The target is a DUF4352 domain-containing protein from Spirosoma.

Target sequence: MNAHTPLLAATLLLSACQPADEKEIGLRELIHHDDFVYSVRQVTVQDSIGSLKPKGRFWIVTFRVDNQAVRIAHPWGNNTPYVRDPGGKVYENLPKAQQRLNQLRPFGWRSKYKTPARQSDSTRLVFDLPKTVRQPYLQVRGEVLLGDVLDRRQFKRTKVRLF

Starting minibinder sequence: NERRRRRIRRLLEFFIRYYLKQYYPGDQRESLARFMLSRFSAHLDSLRDDQIDAFINELREFSREFLSFLRTREPSEESIKEFLEEFLKRQ

In silico complex, binder last:
């Protein structure tokens, strides 16, 4: 009995202290990570890529990176964005499905990106989500930089509706 | 002005100590942090008020450059000091 009480109290404190500041945005709206600007341009849901079948459904996400920095190229890749369902489960890009999609319809950058200063790049990412997932979100990874604090931007707490 | 300069110093202290804690395991971490902060403070004190915005923009670049340097090299105390001095020389 006593061992459960401290755990429950800690769990409740973490829930009560979680900020209600998670920002939800839509397609073509901007996530600012210092001078790196991300957006989701398009979402397509389909049941195959060529002969390749998902376990659930393929969610194809067109992801854009605008590097507004003066001098520094931005290293990013297929693991920079990720998809999250409302229950908190995380989904990653499927490299083989992405490769197949690009073989059929070439698009943008491939797998290892370095966007030069003042330039933009885009890719298509492929996620396999269960059919029960109706409201997936996209979020991004990265280190907090000085510009994020100066501009009061919390890019890790910004989520993009994919639906 | 002085409030803005104070905020810049606090932000620099936070980020320098944060990056060194994450990426520099050496025993000289604290002395290195103090060296870097002393050098940044001296430079900030030398600036006119109308130069501060330009310096803040350079600090954004420093944050990205320093993180990249720390991640892709095995930095020494000497190489970190050289990195800082090269940055400040451009200012």
């Amino acid at each position: 009995m006593n061992a459960h009480t401290p755990l429950l109290a800690a769990t409740l404190l973490l829930s009560a202290c979680q900020p209600a500041d998670e920002k939800e945005i839509g397609l073509r709206e901007l996530i600012h990570h210092d001078d790196f600007v991300y957006s989701v341009r398009q979402v397509t849901v389909q049941d195959s890529i060529g002969s390749l079948k998902p376990k659930g459904r393929f969610w194809i996400v067109t992801f854009r990176v605008d590097n507004q920095a003066v001098r520094i190229a931005h290293p990013w890749g297929n693991n920079t964005p990720y998809v999250r369902d409302p229950g908190g489960k995380v989904y990653e890009n499927l490299p083989k499905a992405q490769q197949r999609l690009n073989q059929l319809r070439p698009f943008g950058w491939r797998s290892k990106y370095k966007t030069p200063a003042r330039q933009s790049d885009s890719t298509r990412l492929v996620f396999d989500l269960p059919k029960t997932v109706r409201q997936p979100y996209l979020q991004v990874r990265g280190e907090v930089l000085l510009g994020d604090v100066l501009d009061r931007r919390q890019f890790k707490r910004t989520k993009v509706r994919l639906f | 002005n002085e409030r803005r300069r104070r905020r810049i110093r606090r932000l620099l202290e936070f980020f320098i100590r944060y990056y060194l804690k994450q990426y520099y395991p050496g025993d000289q971490r604290e002395s290195l942090a103090r060296f870097m902060l002393s050098r940044f403070s001296a430079h900030l004190d030398s600036l006119r008020d109308d130069q501060i915005d330009a310096f803040i923009n350079e600090l954004r670049e420093f944050s990205r450059e320093f993180l990249s340097f720390l991640r892709t090299r095995e930095p020494s105390e000497e190489s970190i000091k050289e990195f800082l001095e090269e940055f400040l020389k451009r200012q």

All structures and binding effects described here are computed predictions, not measurements.

Trial 1 flags E65Y as a predicted loss of affinity relative to the starting design, which serves as the first parent. Binder E65, on helix 3, forms a salt bridge with target R71 and rests against target I72. The tyrosine variant yields no reliable model of the complex, so its contacts are unknown. Loss of the charge or the bulk of the ring could be responsible.

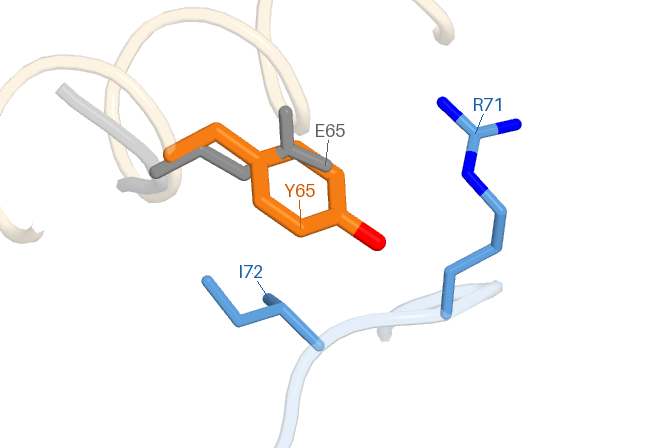
E65Y near target R71 and I72, with the old side chain in gray, the new one in orange and target residues in blue. Dashes in these pictures mark polar contacts in a single prediction; the description keeps to bonds found in a majority of the models.

In trial 2, E61Q is predicted to leave binding about the same as in the parent. Binder E61, on helix 3, hydrogen-bonds to the backbone of target V70 and lies against target R71, but sits near the like charge of target D35. Glutamine keeps only the R71 contact. Relief of the repulsion may offset the lost hydrogen bond. The parent is retained.

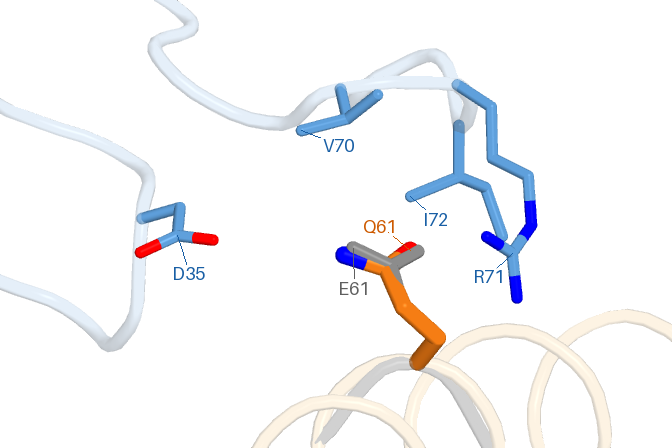
E61Q with target D35, V70, R71 and I72, the old binder superposed on the new pose.

Were the binder to take on E65F, as in trial 3, the predicted result would be weaker binding. Like tyrosine, phenylalanine removes the carboxylate that pairs with target R71 and gives no dependable pose. The tyrosine hydroxyl is therefore unlikely to explain the earlier loss, and an uncharged aromatic ring seems a poor match here. E65 stays.

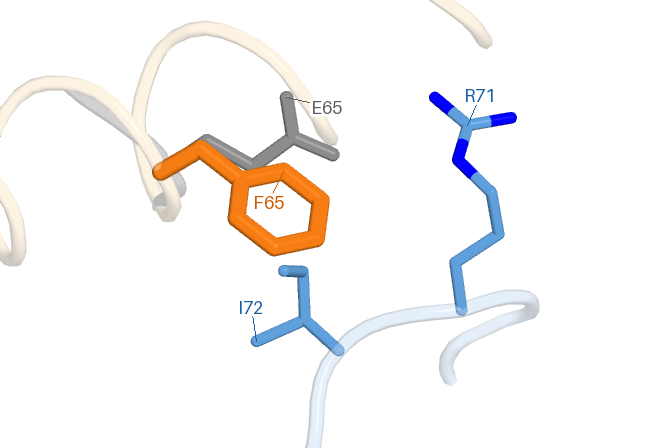
E65F with target R71 and I72, the variant superposed on the earlier design's pose.

For Y19K in trial 4, the computed outcome is positive for binding. Binder Y19, on helix 1, hydrogen-bonds to the backbone of target V144. Lysine keeps that bond and adds a salt bridge with target E143, the likely source of the gain. Nearby, binder F15 loses contact with target V144 and V149, while binder F14 picks up V149. The variant becomes the parent.

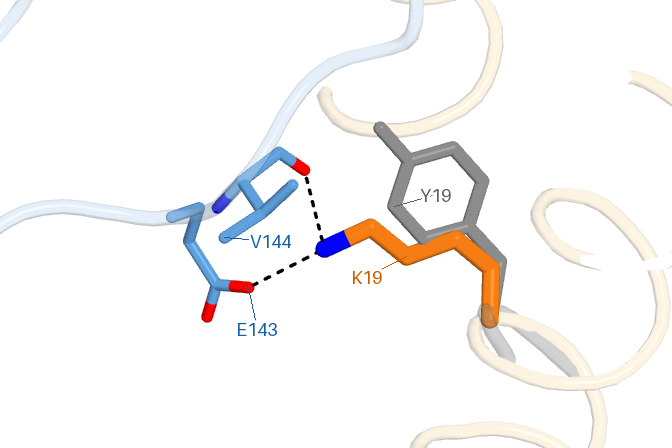
Y19K with target E143 and V144, the old binder superposed on the new pose.

Assessed in trial 5, F14W is predicted to perform like the parent. Either ring at this helix 1 position lies against target V149. Elsewhere, binder I56 gains contact with target L150, but binder R7 and K19 lose their hydrogen bonds to the target backbone, and binder L59 parts from target L146. The larger ring appears to shift contacts without net benefit, and F14 is kept.

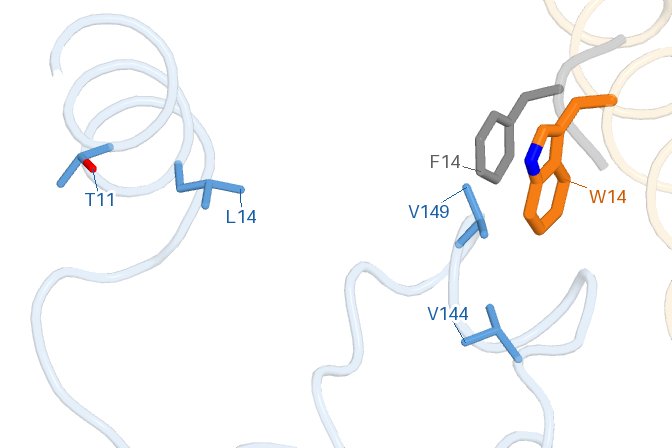
F14W with target residues including V144 and V149.

Trial 6 flags L59A as having little predicted effect on affinity. Binder L59, on helix 3, meets target L146, which alanine only grazes. Binder R60 gains a salt bridge with target D34 but approaches the like charge of target R153, and binder E61 gains a hydrogen bond to the backbone of target R71. The leucine contact seems dispensable, or these shifts compensate for it. The parent is unchanged.

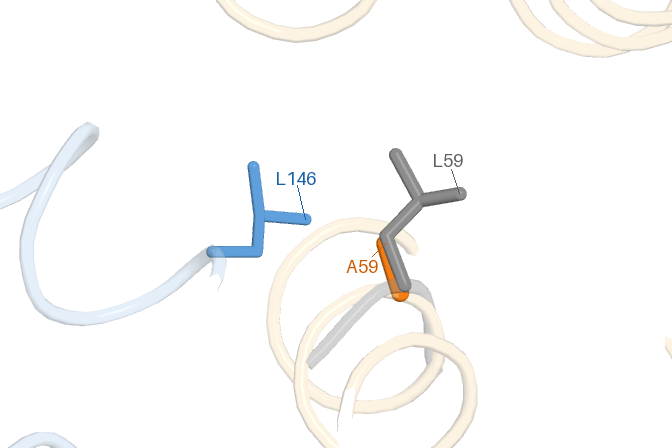
L59A beside target L146.

Against the parent, L11R in trial 7 is predicted to make a better binder. Binder L11, on helix 1, contacts target V149 and L150. Arginine preserves this packing, hydrogen-bonds to the L150 backbone and reaches target R152, despite their shared charge. Binder R7 gives up its own bond to L150 and its proximity to R152, and binder R60 trades contact with L150 for a salt bridge with target D34. Binder F15 also regains V149. Arginine plausibly suits this site because its aliphatic stem covers nonpolar residues while its tip donates a hydrogen bond. L11R is carried forward.

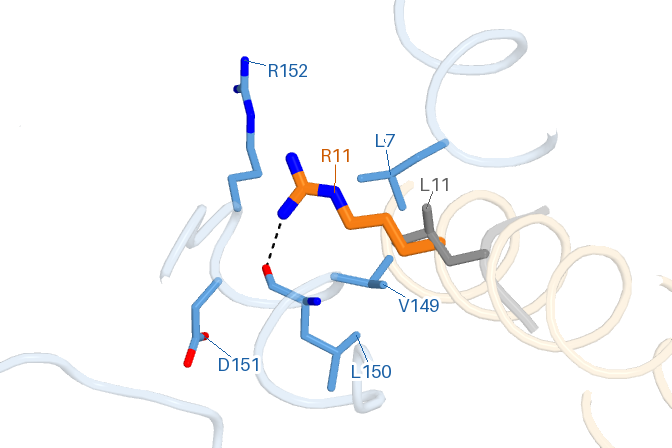
L11R with target V149, L150, D151 and R152.

Were the binder to adopt R60Q, in trial 8, a large loss of binding would be expected. In the parent, binder R60 extends from helix 3 to form salt bridges with target D34, D35 and D151. The glutamine variant cannot be placed on the target with confidence. A shorter, neutral side chain presumably leaves this acidic cluster without an important partner, and R60 is retained.

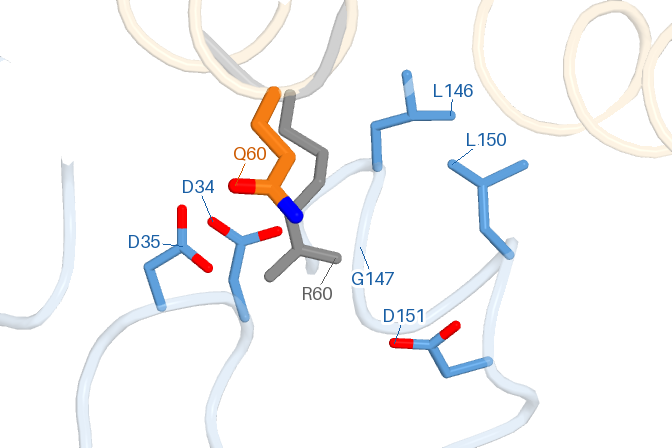
R60Q with target residues including D34, D35 and D151, the variant superposed on the earlier design's pose.

The computed outcome for F15W in trial 9 is favorable for binding. Binder F15, on helix 1, sits against target L145, L146 and V149. Tryptophan holds these contacts and adds a hydrogen bond to the backbone of target V144, which phenylalanine has no side-chain donor to make. This pairing of a broad ring with an indole NH probably explains the gain. Around target E143, binder Y23 gains packing and binder Q22 loses a hydrogen bond, while binder R60 releases target D35. The variant becomes the parent.

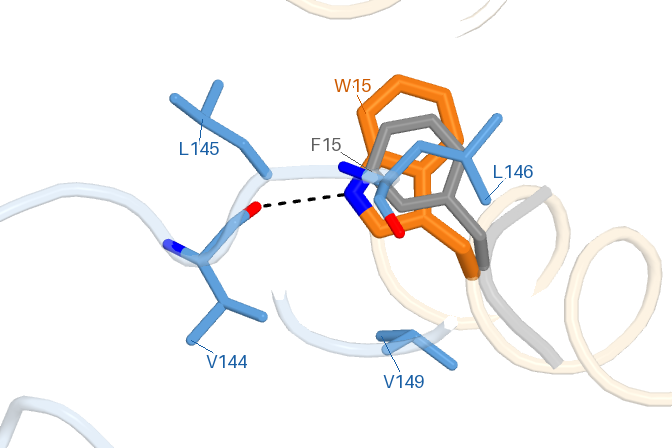
F15W with target V144, L145, L146 and V149.

On assessment in trial 10, E61K is predicted to underperform the parent. Binder E61 here hydrogen-bonds to the backbone of target V70 and I72 and rests on target R71. Lysine loses those bonds, touches only I72 and brings a positive charge close to R71. Binder E65 also loses its contacts with R71 and I72. Since neutral glutamine is tolerated, repulsion from R71 is a likelier cause than removal of the acid. The substitution is dropped.

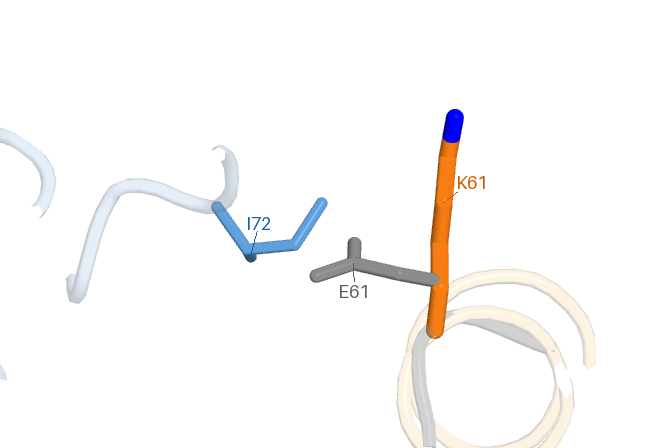
E61K beside target I72, the old binder superposed on the new pose.

Trial 11 flags L12K as a large predicted loss of affinity. Binder L12, on helix 1, contacts target L146, and the lysine variant gives no credible bound model. A charge against this hydrophobic side chain would be costly to bury, which may account for the result. L12 remains.

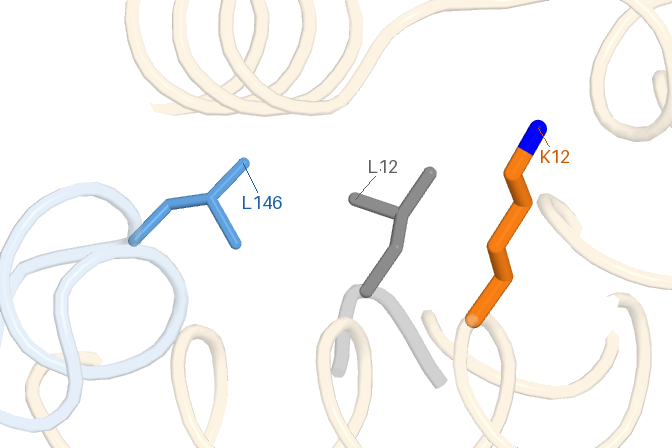
L12K beside target L146, the variant superposed on the earlier design's pose.

Relative to the parent, L59M in trial 12 is predicted to make a much poorer binder. Methionine touches target L146 just as leucine does, so the local contact does not explain the loss. Binder E58 loses its salt bridge with target R71, and binder E61 loses its hold on target V70 and R71. The binder's own R71 newly pairs with target E143. The longer side chain may displace helix 3. It is not adopted.

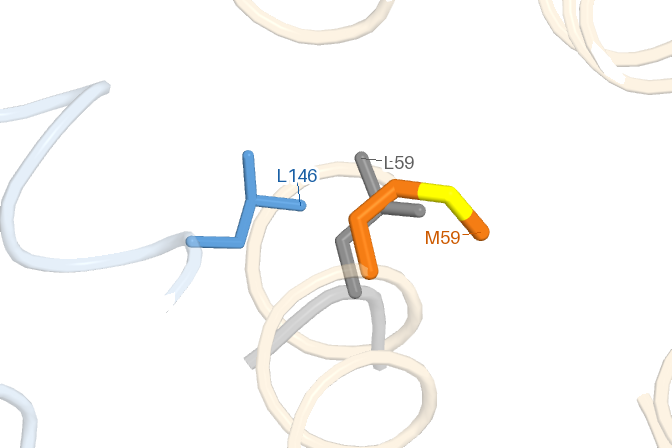
L59M beside target L146.

Were the binder to carry Y18F, as in trial 13, essentially no change in binding would be expected. Both rings at this helix 1 position lie against target V144, suggesting that the hydroxyl contributes little. The parent keeps Y18.

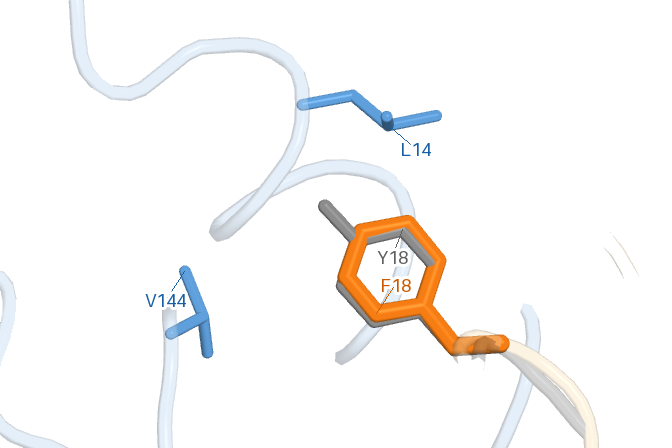
Y18F with target L14 and V144, the old binder superposed on the new pose.

For R64K in trial 14, the computed outcome is a gain in binding. Binder R64, on helix 3, forms salt bridges with target D34 and D35 and contacts target F36, I72 and L145. Lysine preserves these interactions, giving up only the packing against D35. Binder E61 engages target V70 and R71 more fully and binder K19 settles against target V144, although binder E65 loses its salt bridge with R71. The slimmer cation may allow a closer fit, but the contacts do not establish a cause. R64K is carried forward.

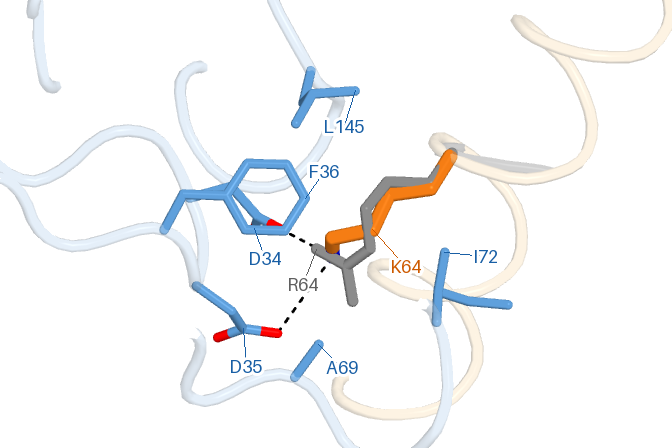
R64K with target D34, D35, F36, I72 and L145, the old binder superposed on the new pose.

Assessed in trial 15, L59F is predicted to fall far short of the parent. Replacing the leucine next to target L146 with a rigid ring leaves no trustworthy pose. Taken with the neutral result for alanine and the large loss for methionine, this suggests that binder position 59 can shrink but has little room for a longer or bulkier group. L59 stays.

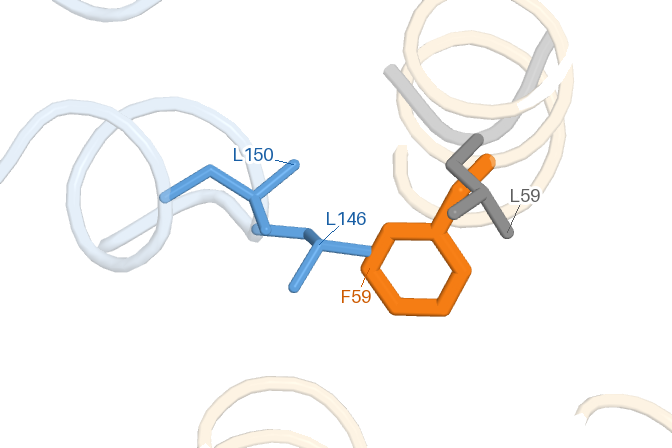
L59F with target L146 and L150, the variant superposed on the earlier design's pose.

Trial 16 flags E61M as about neutral for predicted affinity. Binder E61 now hydrogen-bonds to the backbone of target V70, R71 and I72, while still lying near target D35. Methionine gives up the bonds and the repulsion, and instead nestles against target A69, R71 and I72. Binder E65 regains its salt bridge with R71, and binder S63 meets target L145. These exchanges appear to balance, and the parent is retained.

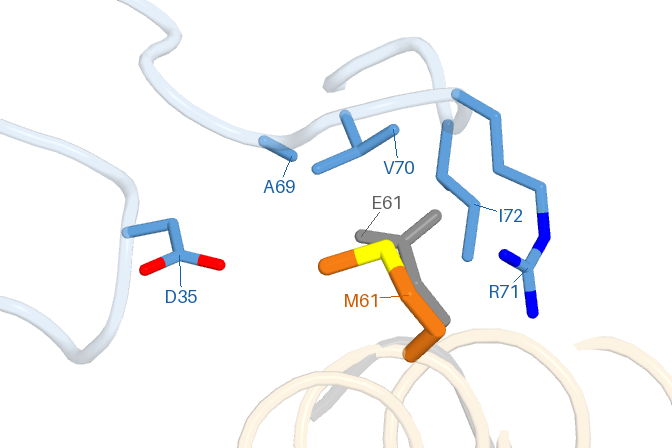
E61M with target D35, A69, V70, R71 and I72.

The best design overall combines Y19K, L11R, F15W and R64K. It is predicted to bind far better than the starting design, with a confidently modelled interface.

Final sequence: NERRRRRIRRRLEFWIRYKLKQYYPGDQRESLARFMLSRFSAHLDSLRDDQIDAFINELREFSKEFLSFLRTREPSEESIKEFLEEFLKRQ

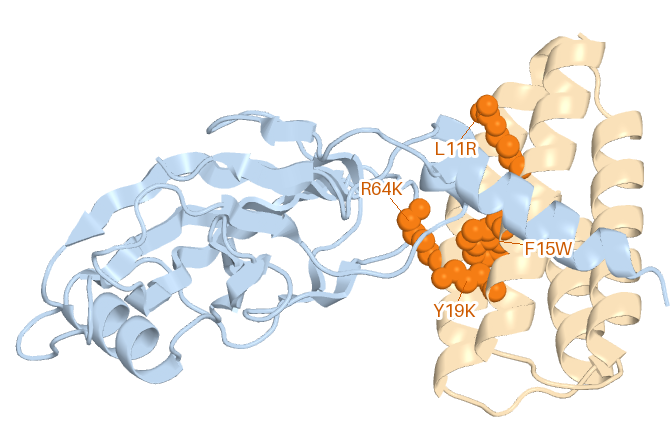
The final complex, with the target in pale blue, the binder in pale orange and side chains that differ from the start as orange spheres.

The predictions favor a binder that covers the hydrophobic stretch from target V144 to L150 while hydrogen-bonding to its backbone. On binder helix 1, this means arginine at 11, a nonpolar leucine at 12, tryptophan at 15 and lysine at 19, which also pairs with target E143. Positions 14 and 18 each accept either aromatic residue tested.

On binder helix 3, the predictions favor positive charges facing the target's acidic loops: arginine at 60 for D34 and D151, and lysine at 64 for D34 and D35. Near target R71 and I72, binder position 61 accepts glutamate, glutamine or methionine, and position 65 prefers glutamate to tyrosine or phenylalanine. Lysine at 61 is disfavored. The largest predicted penalties come from neutralizing binder R60 with glutamine, placing lysine at 12, or putting methionine or phenylalanine at 59, where leucine or alanine suffices.